# Designing a minibinder for a Puccinia triticina RxLR effector

The target is an RxLR effector protein from Puccinia triticina: MAEVGGDPRPAKMRKIKPQEGLKFDGSNIERFLANYELAAELDEASDYDKARQIVRFVKNGETRAVLETLEGNAPPNWSKLKAAMLSYWADVNTALFTERDIVSLVSKWVVKGGVSSVSDYHEFRKAWDPIQAYLVSKGHIESNEELKKQFY

The starting binder is: SFLPAWILFRFLRRTGDLALFRDLFKPFISSSELFDEFAESLESSDDDEPVSANFPAFFAVAEASGNEEAAERLRRLYRRIRSR

The predicted pose of the binder on its target:
Amino acid sequence: MAEVGGDPRPAKMRKIKPQEGLKFDGSNIERFLANYELAAELDEASDYDKARQIVRFVKNGETRAVLETLEGNAPPNWSKLKAAMLSYWADVNTALFTERDIVSLVSKWVVKGGVSSVSDYHEFRKAWDPIQAYLVSKGHIESNEELKKQFY
Amino acid sequence: SFLPAWILFRFLRRTGDLALFRDLFKPFISSSELFDEFAESLESSDDDEPVSANFPAFFAVAEASGNEEAAERLRRLYRRIRSR
């Protein structure tokens, strides 16, 4: 019946109709969400409908995989999902991370003279960890299980 | 907490960018504090892969910098790990 932590299920669910150009590819998150919400409003979609259907408006599998990991995706909750999407893609909007981002990060540190202190290493780690987590989720670098095995 | 450096080394080896790893960690090899943390991480591991994966790169860093003290520290660490 009612799911805990999710939006209430409407008595009648509404389909949000596809539109030309209404696809999210990881860029321009605020413009995409504004257009998506307008489309949903015109189709009289509930918050439950919006949370449940947004995956069909995502252009590529990499972006979809991230969306499916966000709070508010399951159970469906639009306010949480929208906030999570804004937080994720506003912070990383210039990049779905790639292997080139690792090389870019390392190159920037090399220009600064490399890692010369424990404080430098900690700062490097703050930039490195999000890139690694994303690339592991894509299968581009070793899994968390392999990391733990080699760490311990 | 140096395990991510070992993972970064494996990635940069795979992409052919070990020079970047060397340059990133050139000052690390000169630092006693960072080296000691690295050595403890390697000695606590039962896996030979960290030894074979890390030592060529770190040894090349020490030799390229002309840092014989670092090279000797790496040789001693290598021998300790290989003898276990």
């Amino acid at each position: 019946m009612a799911e805990v932590g999710g939006d209430p299920r409407p008595a009648k669910m509404r389909k949000i109709k596809p539109q030309e150009g209404l696809k999210f590819d990881g860029s321009n998150i605020e413009r995409f969400l504004a257009n998506y919400e307008l489309a949903a409003e015109l189709d009289e979609a509930s918050d439950y409908d919006k949370a449940r259907q947004i995956v069909r408006f995502v252009k590529n599998g990499e972006t979809r995989a991230v969306l499916e990991t966000l709070e508010g995706n399951a159970p469906p909750n639009w306010s949480k999902l929208k906030a999570a999407m804004l937080s994720y893609w506003a912070d990383v909007n210039t990049a779905l991370f790639t292997e080139r981002d690792i090389v870019s990060l390392v190159s920037k540190w090399v220009v600064k003279g490399g890692v010369s202190s424990v404080s430098d290493y900690h700062e490097f780690r703050k930039a490195w960890d999000p890139i690694q987590a994303y690339l592991v989720s894509k299968g581009h670098i070793e899994s968390n299980e392999e990391l733990k095995k080699q760490f311990y | 907490s140096f395990l991510p450096a070992w993972i970064l080394f494996r990635f940069l080896r795979r992409t052919g960018d070990l020079a970047l790893f060397r340059d990133l960690f050139k000052p690390f090899i000169s630092s006693s504090e960072l080296f000691d943390e690295f050595a403890e991480s390697l000695e606590s591991s039962d896996d030979d892969e960290p030894v074979s994966a890390n030592f060529p790169a770190f040894f090349a860093v020490a030799e390229a910098s002309g840092n014989e003290e670092a090279a000797e520290r790496l040789r001693r660490l290598y021998r300790r790990i290989r003898s276990r």

Every structure and change in binding described here is a computer prediction, not a measurement.

1. What does I7V/R10K/L24Y/P27E do to the starting binder? Ile7 touches target Leu147, Arg10 pairs with target Glu142, and Leu24 and Pro27 sit against target Val115. The design ranks far worse, with no reliable placement. Tyrosine may crowd Leu24's hydrophobic site, though any of the replacements could be responsible.

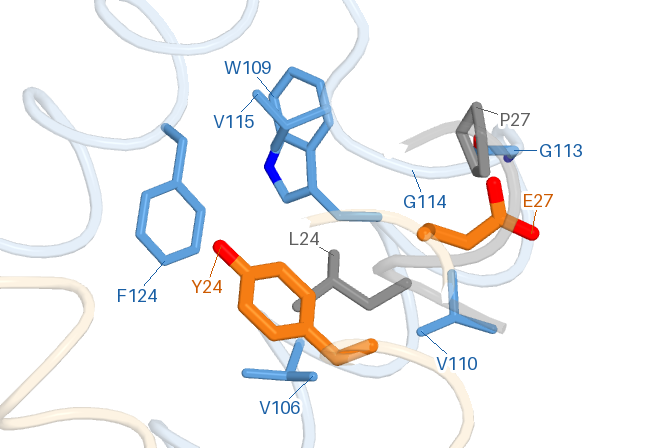
L24Y/P27E near target Val106, Trp109 and Val115, with old side chains gray, new ones orange and target residues blue. Only one of the repeated predictions is pictured each time, with dashes for its possible hydrogen bonds; a bond that most other predictions lack is treated as absent in the text.

2. How does L8A/S32D fare? Binder Leu8 nestles against target Val106, Phe124 and Trp128, while Ser32 makes no lasting contact. The prediction puts it far behind and cannot settle on a complex. Alanine probably leaves that hydrophobic patch underfilled.

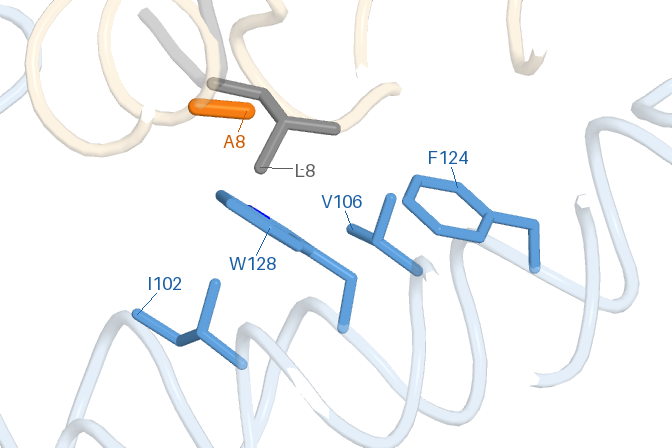
L8A beside target Val106, Phe124 and Trp128.

3. What about W6G/P50Y? Binder Trp6 only grazes target Gln150, and Pro50 has no regular partner. This design comes out ahead, and both replacements carry forward. Tyr50 now brushes target Gln150 and Pro4 gains a backbone hydrogen bond to target Trp128, although Arg10 loses its salt bridge. Shedding tryptophan's bulk may help the first helix settle.

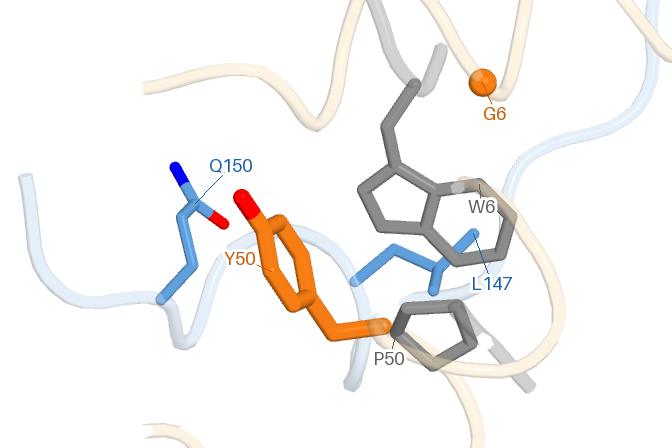
W6G/P50Y near target Leu147 and Gln150, with the old binder laid onto the new pose.

4. Where does L3S/L8A land? Binder Leu3 rests on target Gln150, and Leu8 on the patch around target Phe124. It lands far behind the best design so far, with an uncertain binding position. L8A is shared with design 2, making it the likelier cause.

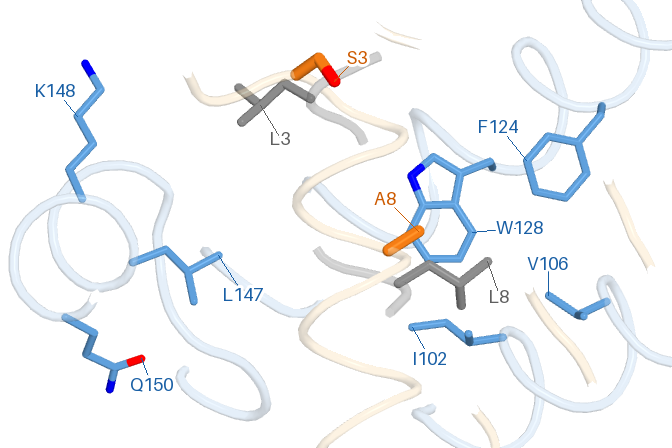
L3S/L8A with target Val106, Phe124, Trp128 and Gln150.

5. What happens with D23E/E49D? Binder Asp23 lies against target Val110, and Glu49 against target Asn144 and the like-charged Glu146. The result ranks far worse. The binder shifts, with Glu23 still on Val110 but Asp49 disengaged. Both charges are preserved, so side-chain length seems to matter at one or both sites.

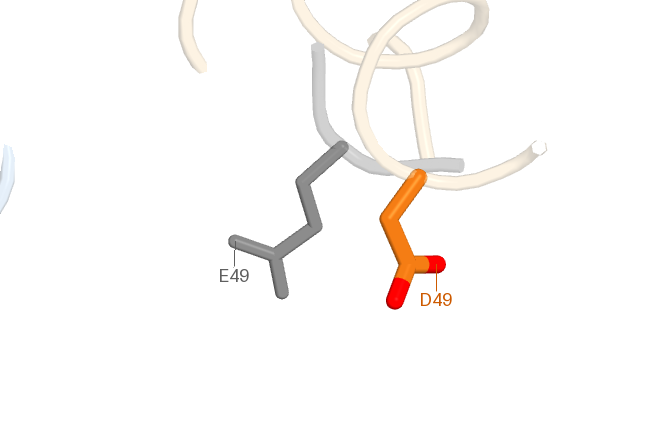
E49D, with the old binder laid onto the new pose and no target residue close enough to draw.

6. How does S1Y/P4L/D47Q/A53I compare? Binder Ser1 makes backbone hydrogen bonds to target Tyr121 and Arg125, Pro4 meets target Arg125 and Trp128, Ala53 touches target Leu147, and Asp47 is free. It comes out behind. Leu4 and Ile53 reach more of the target, but the hydrogen bonds at positions 1 and 4 disappear, perhaps outweighing the added packing.

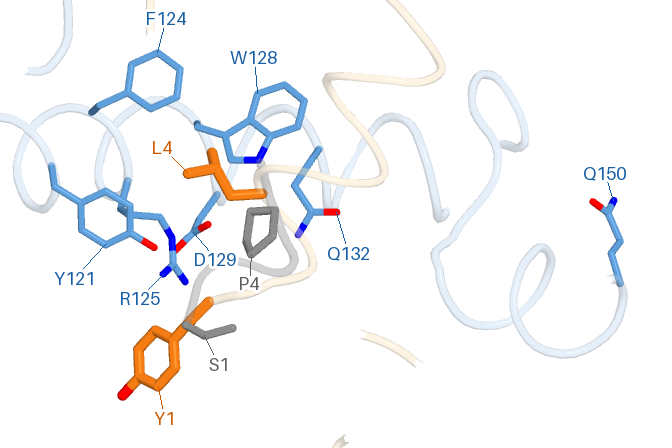
S1Y/P4L beside target Tyr121, Phe124, Arg125 and Trp128.

7. What comes of D23T/L34Q? Binder Asp23 contacts target Val110, and Leu34 covers target Ser117 and Val118. The design ranks far worse and cannot be placed with confidence. Polar glutamine may suit Val118 poorly, but its effect cannot be separated from threonine's.

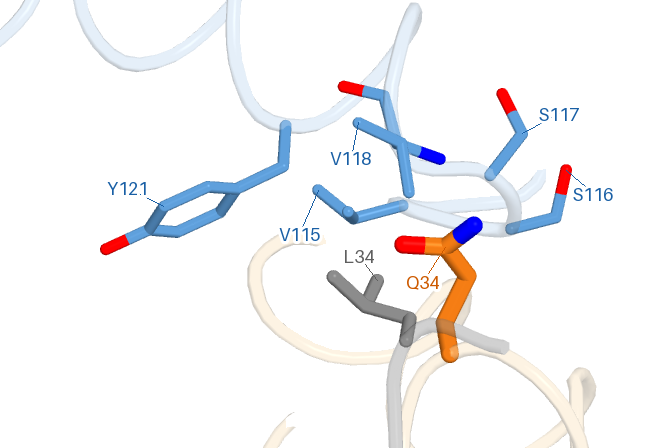
L34Q near target Ser117 and Val118, with the variant laid onto the earlier pose.

8. And D23E/L24R/E33Q/Y50D? Binder Leu24 sits among target Val106, Trp109, Val115 and Phe124. Asp23 meets target Val110, Glu33 meets target Val118, and Tyr50 skims target Gln150. This one falls far behind, leaving no dependable complex. Pushing a charged arginine into hydrophobic surroundings is a plausible cause.

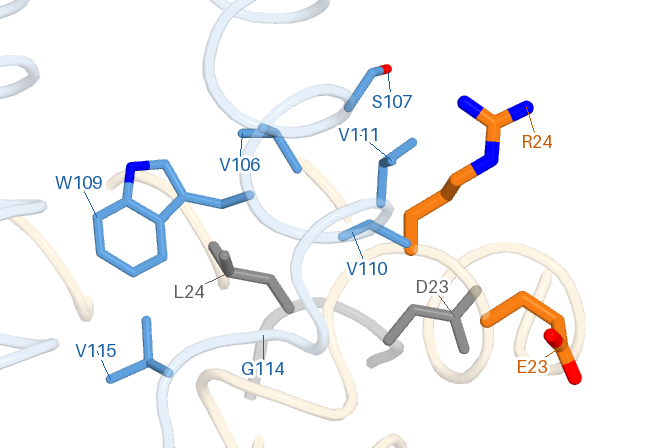
D23E/L24R near target Trp109, Val110 and Val115, with the variant laid onto the earlier pose.

9. What does L3A/D47S change? Binder Leu3 leans on target Gln150, while Asp47 has no stable contact. The design ranks better, so both replacements stay. Ala3 lightly touches target Asn144, Ile7 reaches target Ile141, and Glu49 forms a salt bridge with target Lys148. A smaller residue at position 3 may let its neighbors seat more closely.

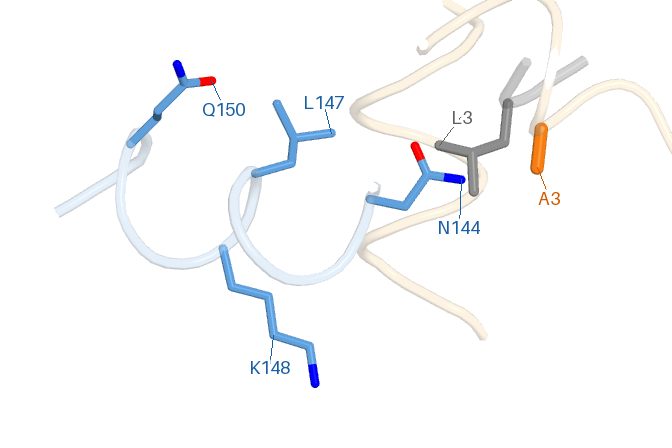
L3A beside target Asn144, Leu147, Lys148 and Gln150.

10. How does F35M/E37F/A60D/Y78R turn out? Of these binder residues, only Glu37 regularly touches the target, at Val118. The set comes out ahead and is kept. Phe37 spans target Val118 and Tyr121, Ala3 gains a backbone hydrogen bond to target Asn144, and Leu12 reaches target Val106. A nonpolar residue probably suits position 37, though the other replacements may contribute.

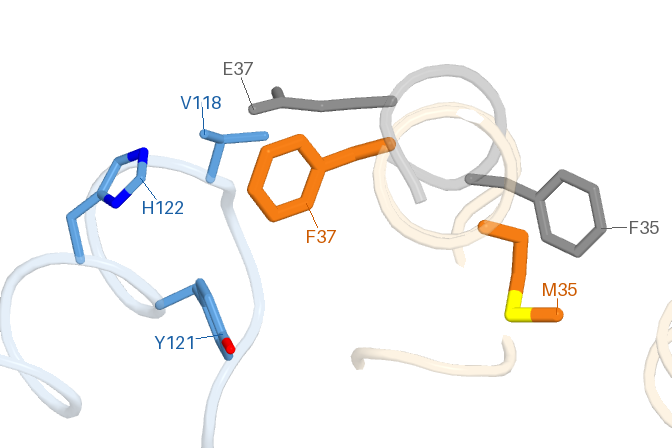
F35M/E37F with target Val118, Tyr121 and His122.

11. What follows from R10I/R14E/L20R/F25Y? Binder Arg10 is again paired with target Glu142, and Arg14 pairs with target Glu99. Leu20 skims the helix around target Val106, and Phe25 touches target Val115. The design ranks far worse. The binder moves and both salt bridges vanish, suggesting that removing positive charge beside these glutamates is part of the cost.

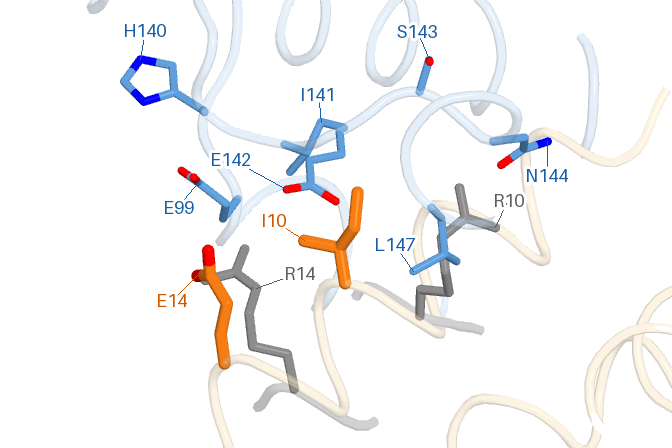
R10I/R14E near target Glu99, His140 and Glu142.

12. Where does D23Y/E33S rank? Binder Asp23 rests on target Val110, while Glu33 currently has no consistent partner. It ranks far worse, with no trustworthy placement. Suspicion falls on position 23, although the contacts do not explain a preference for aspartate.

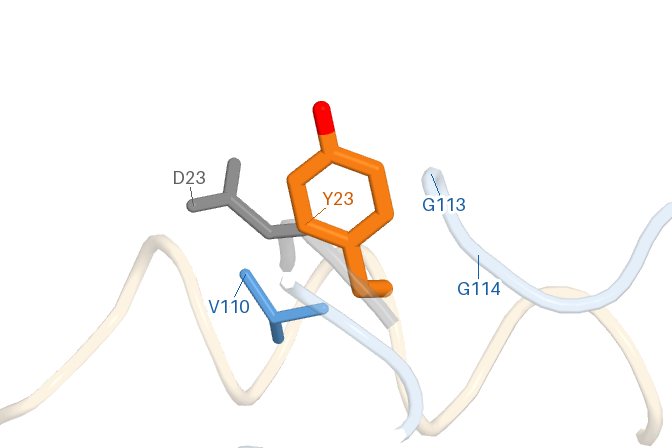
D23Y beside target Val110, Gly113 and Gly114.

13. What about F2P/P4M/L20F/P27I? Binder Phe2 touches target Tyr121, Pro4 meets target Arg125 and Trp128, Leu20 grazes target Val106, and Pro27 lies along the target's Gly114 to Ser116 loop. The design comes out far behind, its position unresolved. Adding one proline and removing two may reshape the backbone at both contact regions.

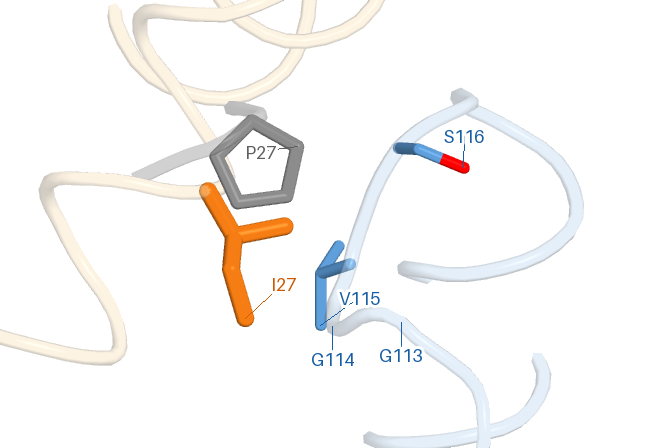
P27I near target Gly114, Val115 and Ser116, with the variant laid onto the earlier pose.

14. How does L8I/F11Y/L24P/F28Y do? Binder Leu8 and Leu24 share target Val106 and Phe124, and Phe11 meets target Glu99, Ile102 and Ile141. Leu24 and Phe28 also bond backbone to backbone with target Val115. It ranks far worse, without a credible complex. Proline lacks a backbone NH and could distort this bonding region, though it is not tested alone.

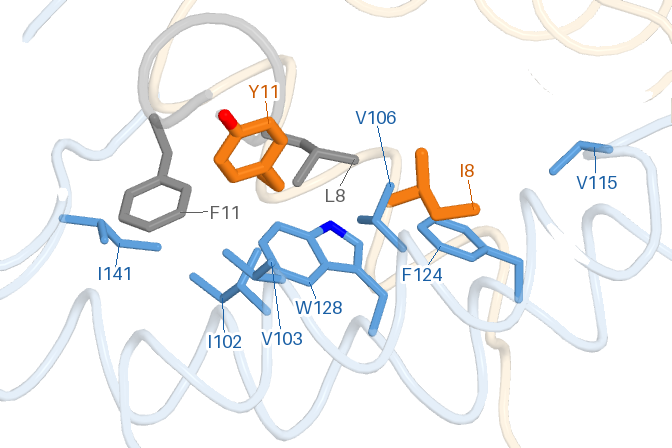
L8I/F11Y near target Ile102, Trp128 and Ile141, with the variant laid onto the earlier pose.

15. What is the effect of S1E/G6A/L8N/E49G? Binder Ser1 bonds to target Tyr121 and Arg125, Gly6 brushes target Asn144, Leu8 occupies its hydrophobic patch, and Glu49 touches target Lys148. The prediction places it far behind. The binder shifts, and Asn8 hydrogen-bonds to target Gln132 and Glu142 instead. The abandoned patch again appears to favor leucine.

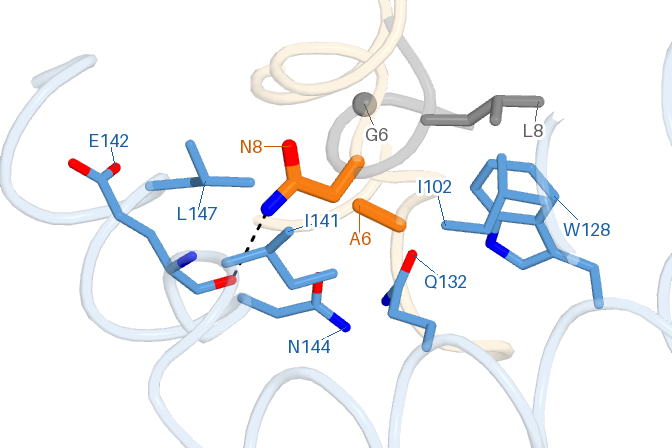
G6A/L8N with target Trp128, Gln132, Glu142 and Asn144.

16. How does D23M/L34Q compare? Binder Asp23 meets target Val110, and Leu34 lies across target Ser116, Ser117 and Val118. The pair ranks far worse. Met23 keeps its contact, but Gln34 disengages and Phe11 loses target Ile141. Lost nonpolar packing at position 34 may contribute, as may the change at 23.

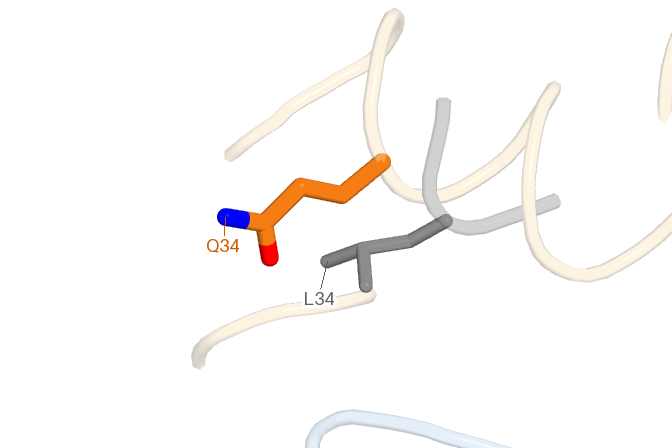
L34Q, with the old binder laid onto the new pose and no target residue near enough to show.

17. What does D17Y/F37M bring? Binder Asp17 has no lasting contact, while Phe37 touches target Val118 and Tyr121. It comes out ahead and becomes the best design so far. Tyr17 settles on target Val103 and Met37 retains Val118, although Arg14 loses its salt bridge. Covering Val103 may be the gain, and position 37 evidently needs no ring.

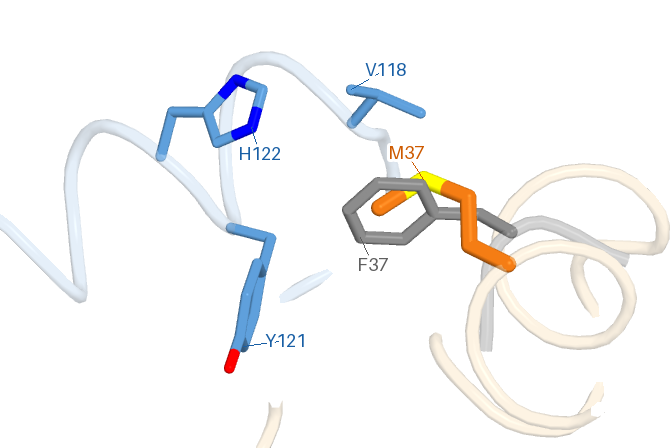
F37M beside target Val118, Tyr121 and His122.

18. What happens with Y17F/L34E? Binder Tyr17 covers target Val103, and Leu34 spans target Ser116 to Val118. This design falls far behind. Phe17 keeps its partner and Glu34 hydrogen-bonds to the backbone of target Val118, but the binder shifts, detaching Ser1 and Phe2 from target Tyr121. The new charge at 34 is the likelier cause.

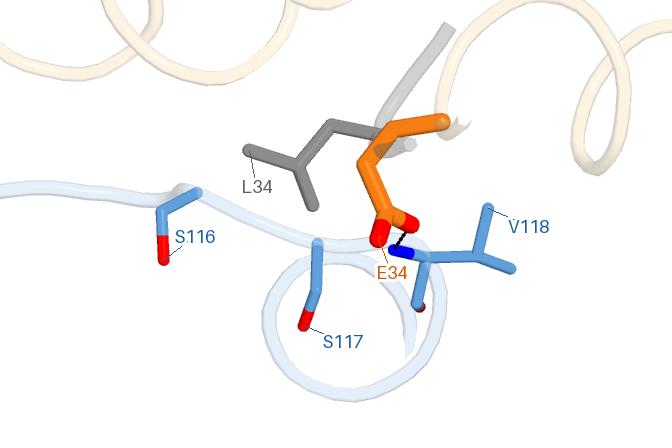
L34E near target Ser116, Ser117 and Val118, with the old binder laid onto the new pose.

19. How does L34M/E49Q fare? Binder Leu34 spans target Ser116 to Val118, and Glu49 touches target Lys148. It ranks about level and is not adopted. Met34 contacts target Ser117, Val118 and Tyr121, while Gln49 moves to target Glu145. Methionine seems to preserve the nonpolar packing that leucine supplies.

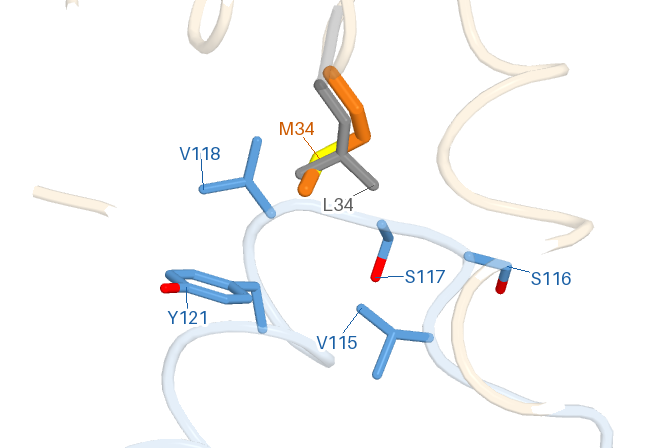
L34M beside target Ser117, Val118 and Tyr121.

Design 17 is the best overall and ranks far better than the start, with a confidently predicted interface. It carries L3A/W6G/D17Y/F35M/E37M/D47S/P50Y/A60D/Y78R.

Its sequence is: SFAPAGILFRFLRRTGYLALFRDLFKPFISSSELMDMFAESLESSDSDEYVSANFPAFFDVAEASGNEEAAERLRRLRRRIRSR

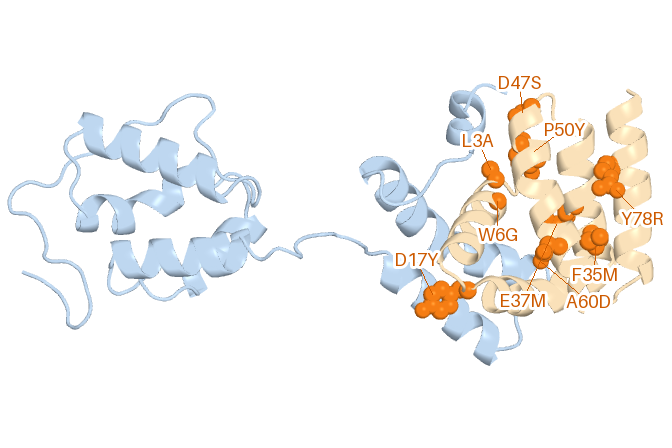
The final complex, with the target pale blue, the binder pale orange and side chains that differ from the start as orange spheres.

The predictions favor a hydrophobic center, with binder Leu8 and Leu24 on the surface formed by target Val106, Trp109, Val115, Phe124 and Trp128, and Ile7 and Phe11 against target Ile141. Backbone hydrogen bonds frame it, linking binder positions 1, 3 and 4 to the target, and 24 and 28 to target Val115. Binder Arg10 supplies a positive charge beside target Glu142.

Around that center, the better-ranked binders have small residues at 3 and 6, tyrosine at 17 over target Val103, and aspartate at 23. Near target Val118, they take leucine or methionine at 34 and a nonpolar residue at 37.

The predictions disfavor designs that replace Leu8, Asp23 or Leu24, put a polar or charged residue at 34, remove both Arg10 and Arg14, or exchange Pro4 or Pro27. Every replacement comes in combination, so these preferences are inferences, best supported where the pattern repeats: binder positions 8, 23, 24 and 34.